User: The target is GDP-mannose pyrophosphatase from Planctomycetota.

Target sequence: MSENVELLLETSRFRVVEHILSTGEGKNSLRRQVIEHPGSVAIIPLLEGDRVCLIRNFRIAVEKTLIELPAGTIDPPESPANTAERELQEETGYLAERWLGLPGFYLSPGILHERMHLFVADHLTAGPTARESGEEIENLIVPWDDAVAMVLSGEIEDAKTVVGILLWDRLRKG

Starting minibinder: MTLKEFVEKFRELLGMSDAQESFLLFQAKNGEVDNAINVLEFVLDDNPDADEEIRKKAKELMKEFEEFLKEQQ

Folding the sequences together gives this model.
């Protein structure tokens, strides 16, 4: 019997699969459920005056509005870079002329296969927002040091946002 | 010029943190030439101590480094 992956659930947004792993004896298999996801991007949009554009985003999974970096799911075959450009405009209304890729990371790999692709964007120009009707997302523009303080105080609770702010803070300052 | 020589020269012109150096070296090791140059441009643009003479020297050094990185591909 080959080791395999069985589909447990499929939605428009993700799949849940089960990995069946032999323990070497053939009698005791380990079963590990995984949420498969196409991956995501997050963007650190830098504005003049040492400011960053965050958003307030309602997250049904935790029933709270969180302070986050703009972010979104990759729609294959779209590249992470092109996804980042699209998501930045859709969520904030900004276009950016300069982009920098930062190290990517996994969000919660114990159960979730979601690779986060992180970018810095600057030289922003405002354009019309492409937000969908009924979305409650609003821009929150703050000085960079305030964003760092919000991470340190726990006001920012979103993992990709914590990682992005701290990683860029370390890279830009040392 | 070597990576070490470039880093030493760039630090003398503008400074570069250990975190910035590690990021730069990682990009270079993985053949990400454009991204490596982009990180240096961010460092240069954000440096309040860089006058036009320093910026000119830094850009010349970055061009030499870019050529070096392309030769490593």
């Amino acid at each position: 019997m080959s080791e395999n992956v069985e589909l447990l659930l499929e939605t428009s947004r993700f799949r849940v699969v089960e990995h069946i792993l032999s323990t070497g004896e053939g009698k005791n298999s380990l079963r590990r459920q995984v949420i498969e996801h196409p991956g995501s991007v997050a963007i650190i949009p830098l504005l003049e005056g040492d400011r960053v554009c965050l958003i307030r985003n309602f997250r049904i999974a935790v029933e709270k509005t969180l302070i986050e970096l703009p972010a979104g799911t990759i729609d294959p075959p779209e590249s992470p870079a092109n996804t980042a450009e699209r998501e930045l405009q859709e969520e904030t209304g900004y276009l950016a002329e300069r982009w920098l890729g930062l190290p990517g990371f996994y969000l919660s790999p114990g159960i979730l296969h979601e690779r986060m692709h992180l970018f810095v964007a600057d030289h922003l120009t405002a354009g019309p927002t492409a937000r969908e009707s009924g979305e409650e997302i609003e821009n929150l523009i703050v000085p960079w040091d305030d964003a760092v303080a919000m991470v340190l105080s726990g006001e920012i609770e979103d993992a990709k946002t914590v990682v992005g702010i701290l990683l860029w803070d370390r890279l830009r300052k040392g | 010029m070597t990576l070490k020589e470039f880093v030493e020269k760039f630090r003398e012109l503008l400074g570069m943190s250990d975190a910035q150096e590690s990021f730069l070296l990682f990009q270079a090791k993985n053949g990400e030439v454009d991204n490596a140059i982009n990180v240096l441009e961010f460092v240069l643009d954000d440096n309040p101590d860089a006058d036009e003479e320093i910026r000119k020297k830094a850009k010349e050094l970055m061009k030499e480094f870019e050529e070096f990185l392309k030769e490593q591909q």

All structures and binding outcomes here are computed predictions, with no experimental measurement behind them.

The starting design is the first template, meaning the best design so far. What does the binder replacement Phe42→His do?

Reply: Phe42, on the binder's third helix, packs against the target's Arg98, Leu100, Val120, Asp122 and Trp168. Predicted binding is essentially unchanged, so the template stays. Histidine keeps Arg98, Leu100 and Trp168 but loses Val120 and Asp122. Its smaller, flat ring apparently covers enough of this patch.

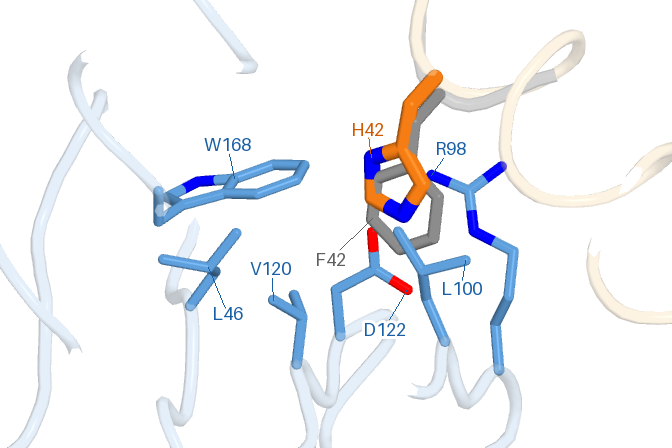
Phe42→His near the target's Arg98, Leu100 and Trp168, with the old side chain gray, the new one orange and target residues blue. In every panel, a dashed line is a polar contact in that particular model; the text counts only contacts that most of the models share.

User: What about Gln20→Glu, Asn38→His, Phe42→Trp and Asp45→Asn together?

Reply: Besides Phe42's packing, this involves Gln20's hydrogen bonds to the target backbone at Leu171 and Arg172, Asn38's to the Trp99 backbone, and Asp45's salt bridge with Arg98. The set is predicted to impair binding severely. No reliable pose emerges, and no single replacement can be blamed.

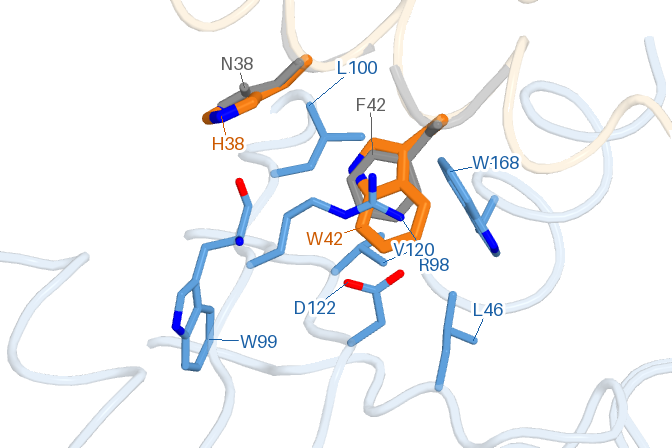
Phe42→Trp and Asn38→His, laid onto the template's pose, near the target's Arg98, Trp99 and Trp168.

User: And Phe23→Ile alone?

Reply: Phe23, on the second helix, rests on the target's Leu102, Pro103 and Leu171. Isoleucine is predicted to impair binding, and the pose becomes uncertain. It is still hydrophobic, so shape may be the issue: it branches right beside the backbone.

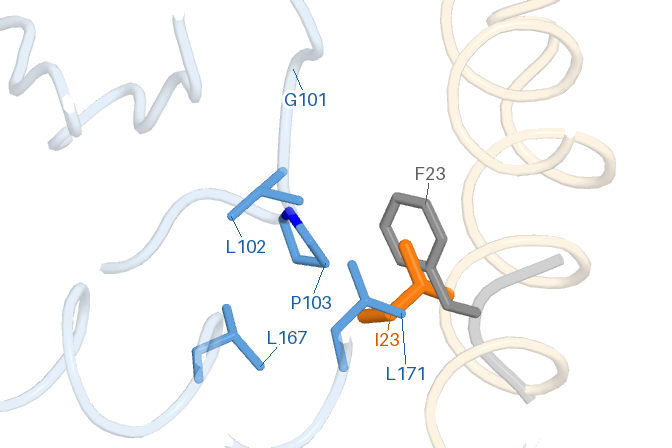
Phe23→Ile beside the target's Leu102, Pro103 and Leu171.

User: How does Phe23→Tyr fare with Asn38→Gln?

Reply: The old residues supply that same hydrophobic contact and the bond to the target's Trp99 backbone. This pair is predicted to impair binding, with no dependable pose. The hydroxyl may suit the nonpolar patch poorly, or the longer amide may miss its backbone partner.

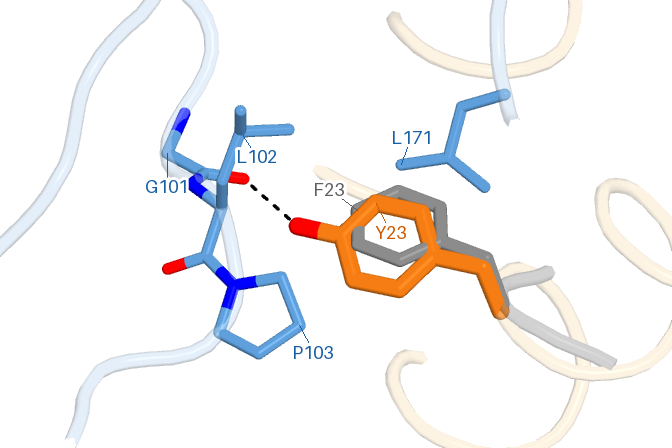
Phe23→Tyr beside the target's Leu102, Pro103 and Leu171.

User: What happens with Phe42→Asn?

Reply: This removes the ring lying against the target's Leu100, Val120 and Trp168. It is predicted to impair binding sharply, leaving the binder's placement unresolved. A small polar amide probably cannot cover the surface that phenylalanine or histidine does.

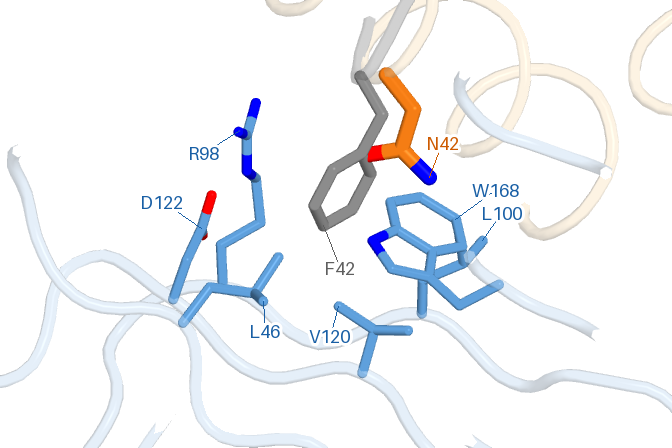
Phe42→Asn, laid onto the template's pose, near the target's Leu100, Val120 and Trp168.

User: Suppose Phe42→Asn comes with Ser17→Gln, Gln20→Asp and Phe23→Met.

Reply: Ser17, in a loop, touches the target's Gly174, while Gln20 and Phe23 meet Leu171 and Phe42 meets Trp168. The combination is predicted to impair binding greatly, without a trustworthy pose. Asn42 does that alone, so the other replacements remain unjudged.

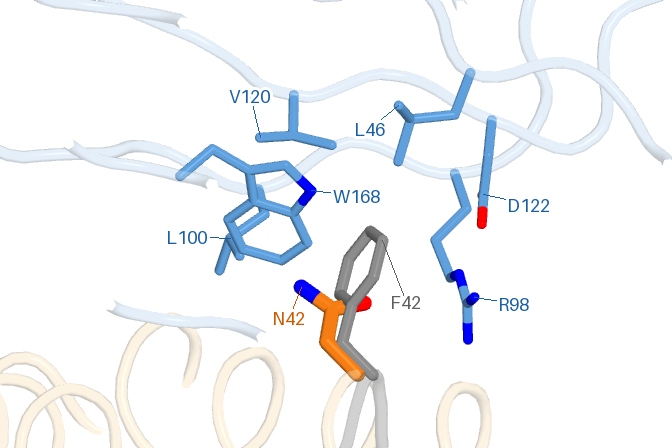
Phe42→Asn, overlaid on the template's pose, near the target's Arg98, Leu100 and Trp168.

User: What about Glu32→Lys, Asn47→Glu, Lys63→Asp and Glu71→Lys?

Reply: The first two sit in loops and the others on the fourth helix, none steadily touching the target. Predicted binding stays about level, and the template is kept. The new residues make no steady contact either, which likely explains why their charges matter little.

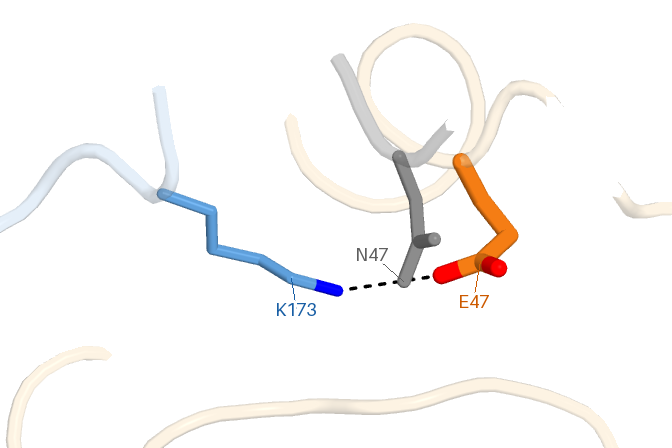
Asn47→Glu with the target's Lys173.

User: And Ala19→Asp, Asn35→Gln, Val39→Gly and Glu41→Lys?

Reply: Ala19 packs on the target's Arg170, and Asn35 hydrogen-bonds to the Gly101 backbone. Val39 and Glu41 only graze Leu100 and Arg98, respectively. Together the replacements are predicted to impair binding heavily, and no clear pose remains. Glycine may loosen the helix and lysine may repel Arg98, but neither is tested alone.

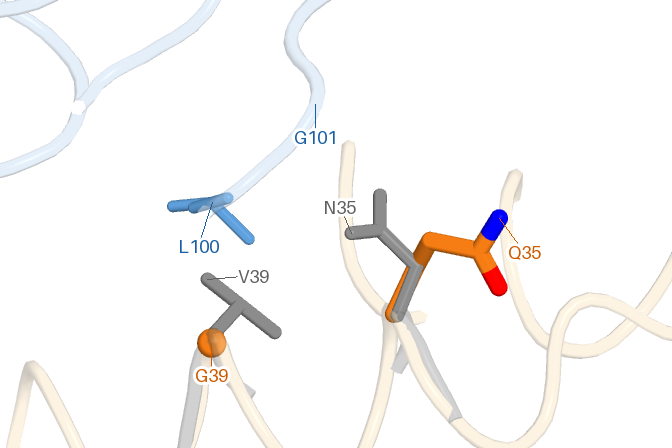
Asn35→Gln and Val39→Gly, laid onto the template's pose, near the target's Leu100 and Gly101.

User: What does Phe26→Arg do?

Reply: Phe26, on the second helix, has no steady contact with the target. This replacement is predicted to improve binding, and it enters the template. Arginine makes no steady contact either, so the contacts do not explain the gain.

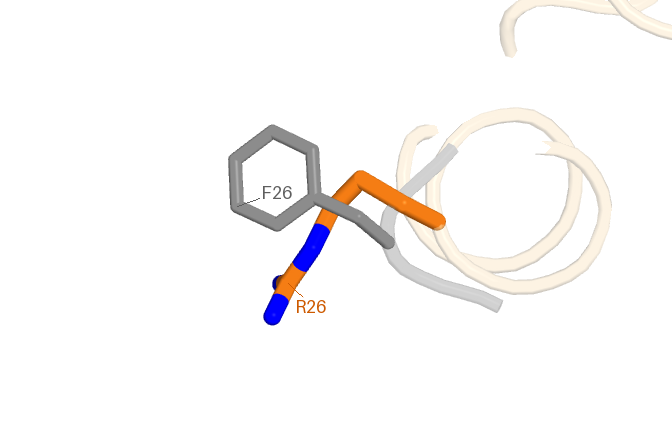
Phe26→Arg, with no target residue close enough to be drawn.

User: On that template, what about Phe23→His with Phe42→Met?

Reply: Phe23 covers the target's Leu102, Pro103 and Leu171, and Phe42 the patch around Leu100 and Trp168. Replacing both is predicted to impair binding markedly, with no credible pose. Polar histidine may mismatch the first patch, though methionine could also contribute.

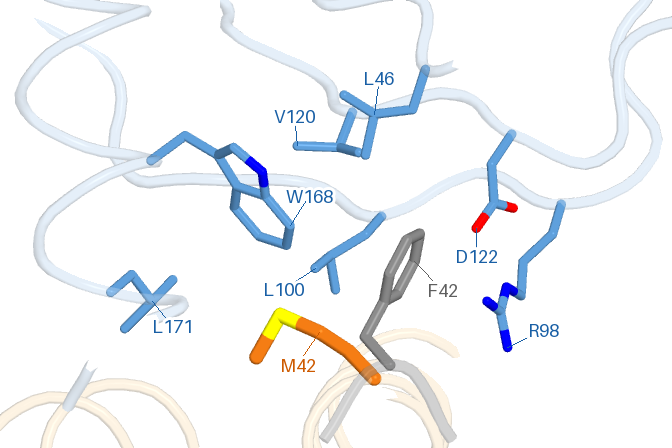
Phe42→Met near the target's Leu100, Val120 and Trp168.

User: And Phe23→His with Asn38→Asp?

Reply: Alongside Phe23's packing, this involves Asn38's bond to the target's Trp99 backbone. The pair is predicted to impair binding severely, and the pose is again uncertain. Aspartate lacks asparagine's hydrogen-bond donor, but His23, shared with the previous trial, is also a suspect.

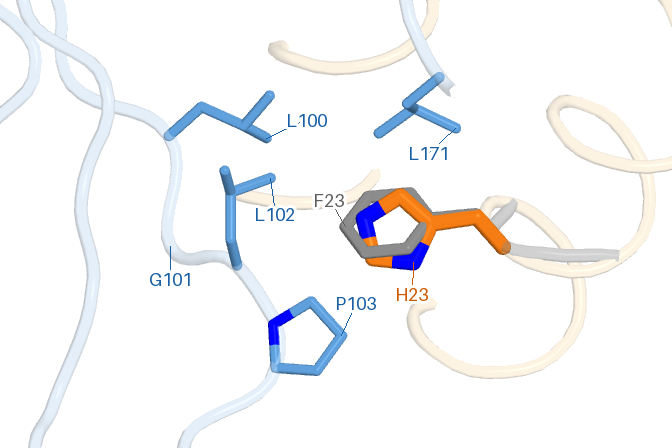
Phe23→His, laid onto the template's pose, beside the target's Leu102, Pro103 and Leu171.

User: How about Asn35→Gln with Phe42→Tyr?

Reply: Asn35 now both packs on the target's Gly101 and bonds to its backbone, while Phe42 occupies its usual patch. The trial is predicted to impair binding strongly. Yet Gln35 keeps the bond, shifting its packing to Leu100, and Tyr42 retains the ring's contacts and adds a hydrogen bond to Asp122. These contacts do not explain the loss, and an extra hydrogen bond evidently guarantees nothing.

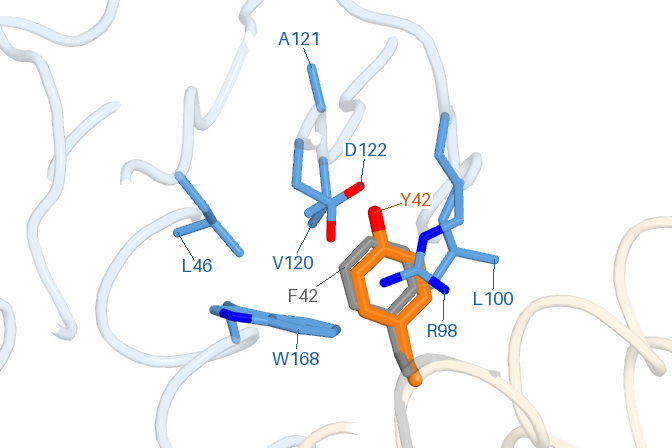
Phe42→Tyr near the target's Leu100, Asp122 and Trp168.

User: What of Phe23→Leu, Val39→Phe, Asp46→Tyr and Asp49→Lys?

Reply: Phe23 lies on the target's Leu102, Pro103 and Leu171, and Val39 now packs on Leu100. Asp46 just brushes Arg172, and Asp49, in a loop, has no steady partner. The set is predicted to improve binding and becomes the template.

Leu23 keeps Pro103 and Leu171, while Phe39 spans Leu100, Trp168 and Leu171. The binder's Tyr46 packs on the target's Leu46, Asp122, Trp168 and Arg172 and hydrogen-bonds to Asp122. Lys49 makes no steady contact. The pose shifts: Phe42 gains Trp99, Gln20 loses its bond to Arg172, and Asp45 nears the like-charged Asp122. Broader hydrophobic coverage plausibly outweighs those costs, though no replacement earns the credit alone.

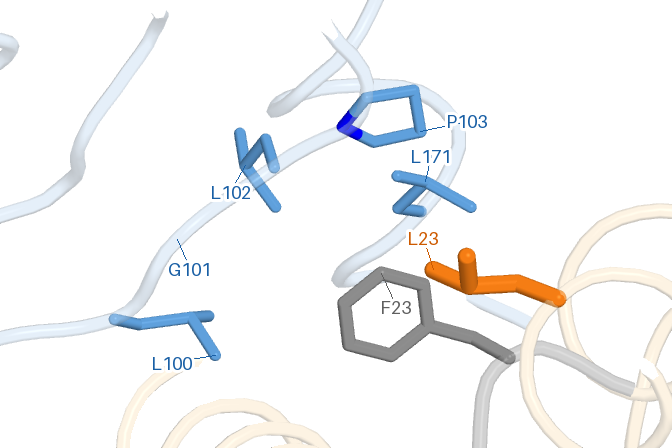
Phe23→Leu beside the target's Leu102, Pro103 and Leu171.

User: What follows from Glu8→Lys with Phe42→Leu?

Reply: Glu8, on the first helix, has no steady target contact. Phe42 touches the target's Arg98, Trp99, Leu100, Val120, Asp122 and Trp168. The pair is predicted to improve binding, and both are carried forward.

Leu42 keeps all those partners except Trp99, and Lys8 has none. Asn35 gains packing on Gly101 and Asn38 on Arg98, while Glu41 forms a salt bridge with Arg98. Compact leucine may let the helix settle better now that Phe39 and Tyr46 flank it, although Lys8 could contribute.

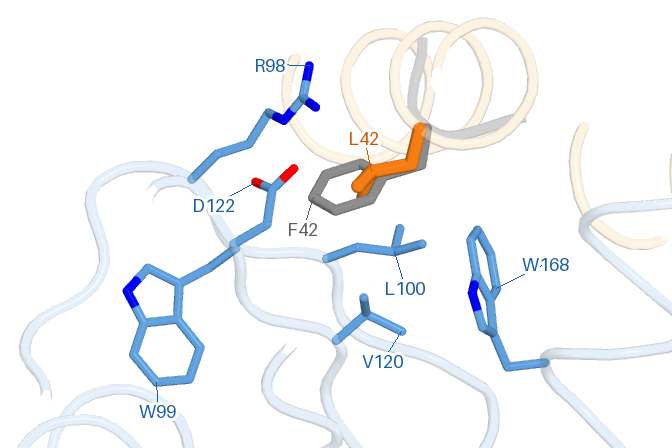
Phe42→Leu near the target's Arg98, Leu100, Val120 and Trp168.

User: And Tyr46→His?

Reply: The binder's Tyr46 packs on the target's Leu46, Asp122 and Trp168 and hydrogen-bonds to Asp122. Histidine here is predicted to impair binding. It keeps Leu46 and the hydrogen bond, and its backbone bonds to Arg172, but packing on Asp122 and Trp168 disappears, as does Asn35's on Gly101. This suggests that the larger ring's packing matters beyond its hydrogen bond.

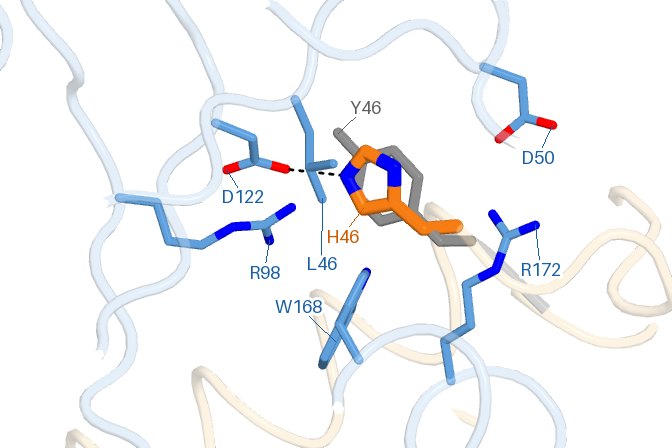
Tyr46→His near the target's Leu46, Asp122, Trp168 and Arg172.

User: What about Leu23→Val with Glu41→Asn?

Reply: Leu23 touches the target's Pro103 and Leu171, and Glu41 pairs with Arg98. These replacements are predicted to impair binding greatly. Val23 reaches only Leu171, and neutral Asn41 hardly meets Arg98. Phe39 also loses Trp168 and Leu171, and Leu42 loses Val120. Shorter side chains and the missing charge seem to loosen the wider interface, though their shares cannot be separated.

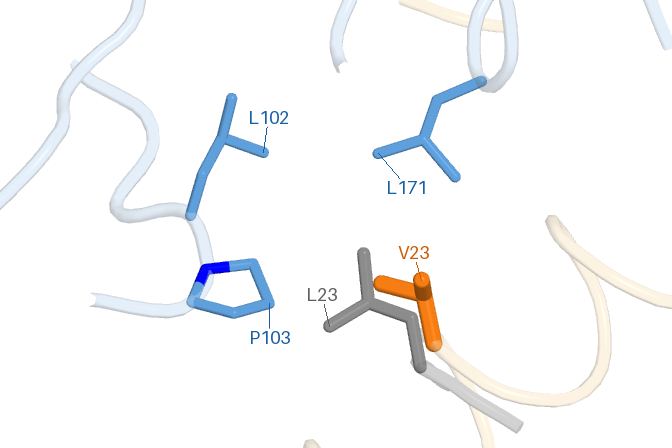
Leu23→Val beside the target's Leu102, Pro103 and Leu171.

User: And Asn35→Ala with Asp45→Asn?

Reply: Asn35 packs on and bonds to the target's Gly101, while Asp45 forms a salt bridge with Arg98 near Asp122. The change is predicted to impair binding substantially. Ala35 merely skims Leu100, and Asn45 only grazes Arg98 and Asp122. Tyr46 gains a backbone bond to Arg172, but Leu23 loses Pro103 and Phe39 loses Leu171. Giving up both polar anchors probably costs more than easing the repulsion from Asp122 returns.

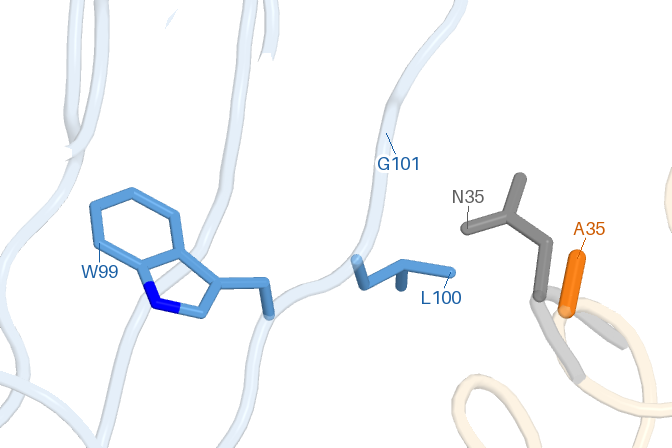
Asn35→Ala near the target's Trp99, Leu100 and Gly101.

User: Which design is best overall, and what does this target want?

Reply: The best carries Glu8→Lys, Phe23→Leu, Phe26→Arg, Val39→Phe, Phe42→Leu, Asp46→Tyr and Asp49→Lys. It is predicted to bind far better than the start, with a confidently modelled interface.

Final sequence: MTLKEFVKKFRELLGMSDAQESLLLRQAKNGEVDNAINFLELVLDYNPKADEEIRKKAKELMKEFEEFLKEQQ

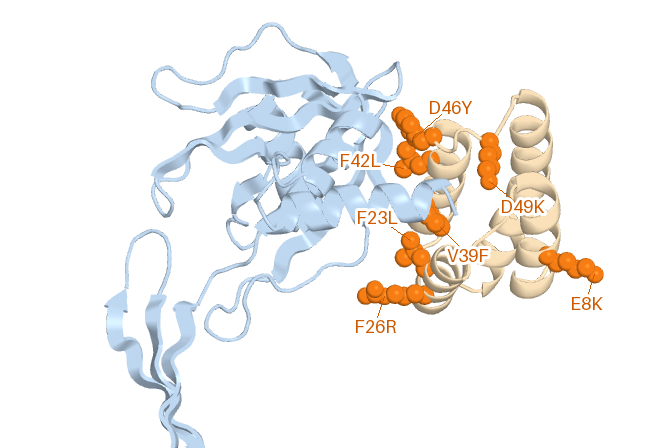
The whole final complex, with the target pale blue, the binder pale orange and side chains that differ from the start as orange spheres.

The predictions favor a hydrophobic stripe along the binder's third helix: Phe39, Leu42 and Tyr46 covering the target's Leu46, Leu100, Val120, Trp168 and Leu171, with the tyrosine also bonding to Asp122. The binder's Leu23 extends that coverage to Pro103.

Around this core, the favored design has amides at binder positions 20, 35 and 38, bonding to the target backbone at Leu171, Gly101 and Trp99, respectively. Acidic residues at 41 and 45 pair with Arg98. At the edge, Ser17 touches Gly174 and Asn47 bonds to the Arg172 backbone. Arg26 is favored too, for reasons the contacts do not show.

The clearest things to avoid, each tested alone, are asparagine at 42, isoleucine at 23 and histidine in place of Tyr46. The predictions also disfavor designs with polar rings or valine at 23, altered amides at 35 or 38, or neutralized partners for Arg98, although that evidence comes only from combined replacements.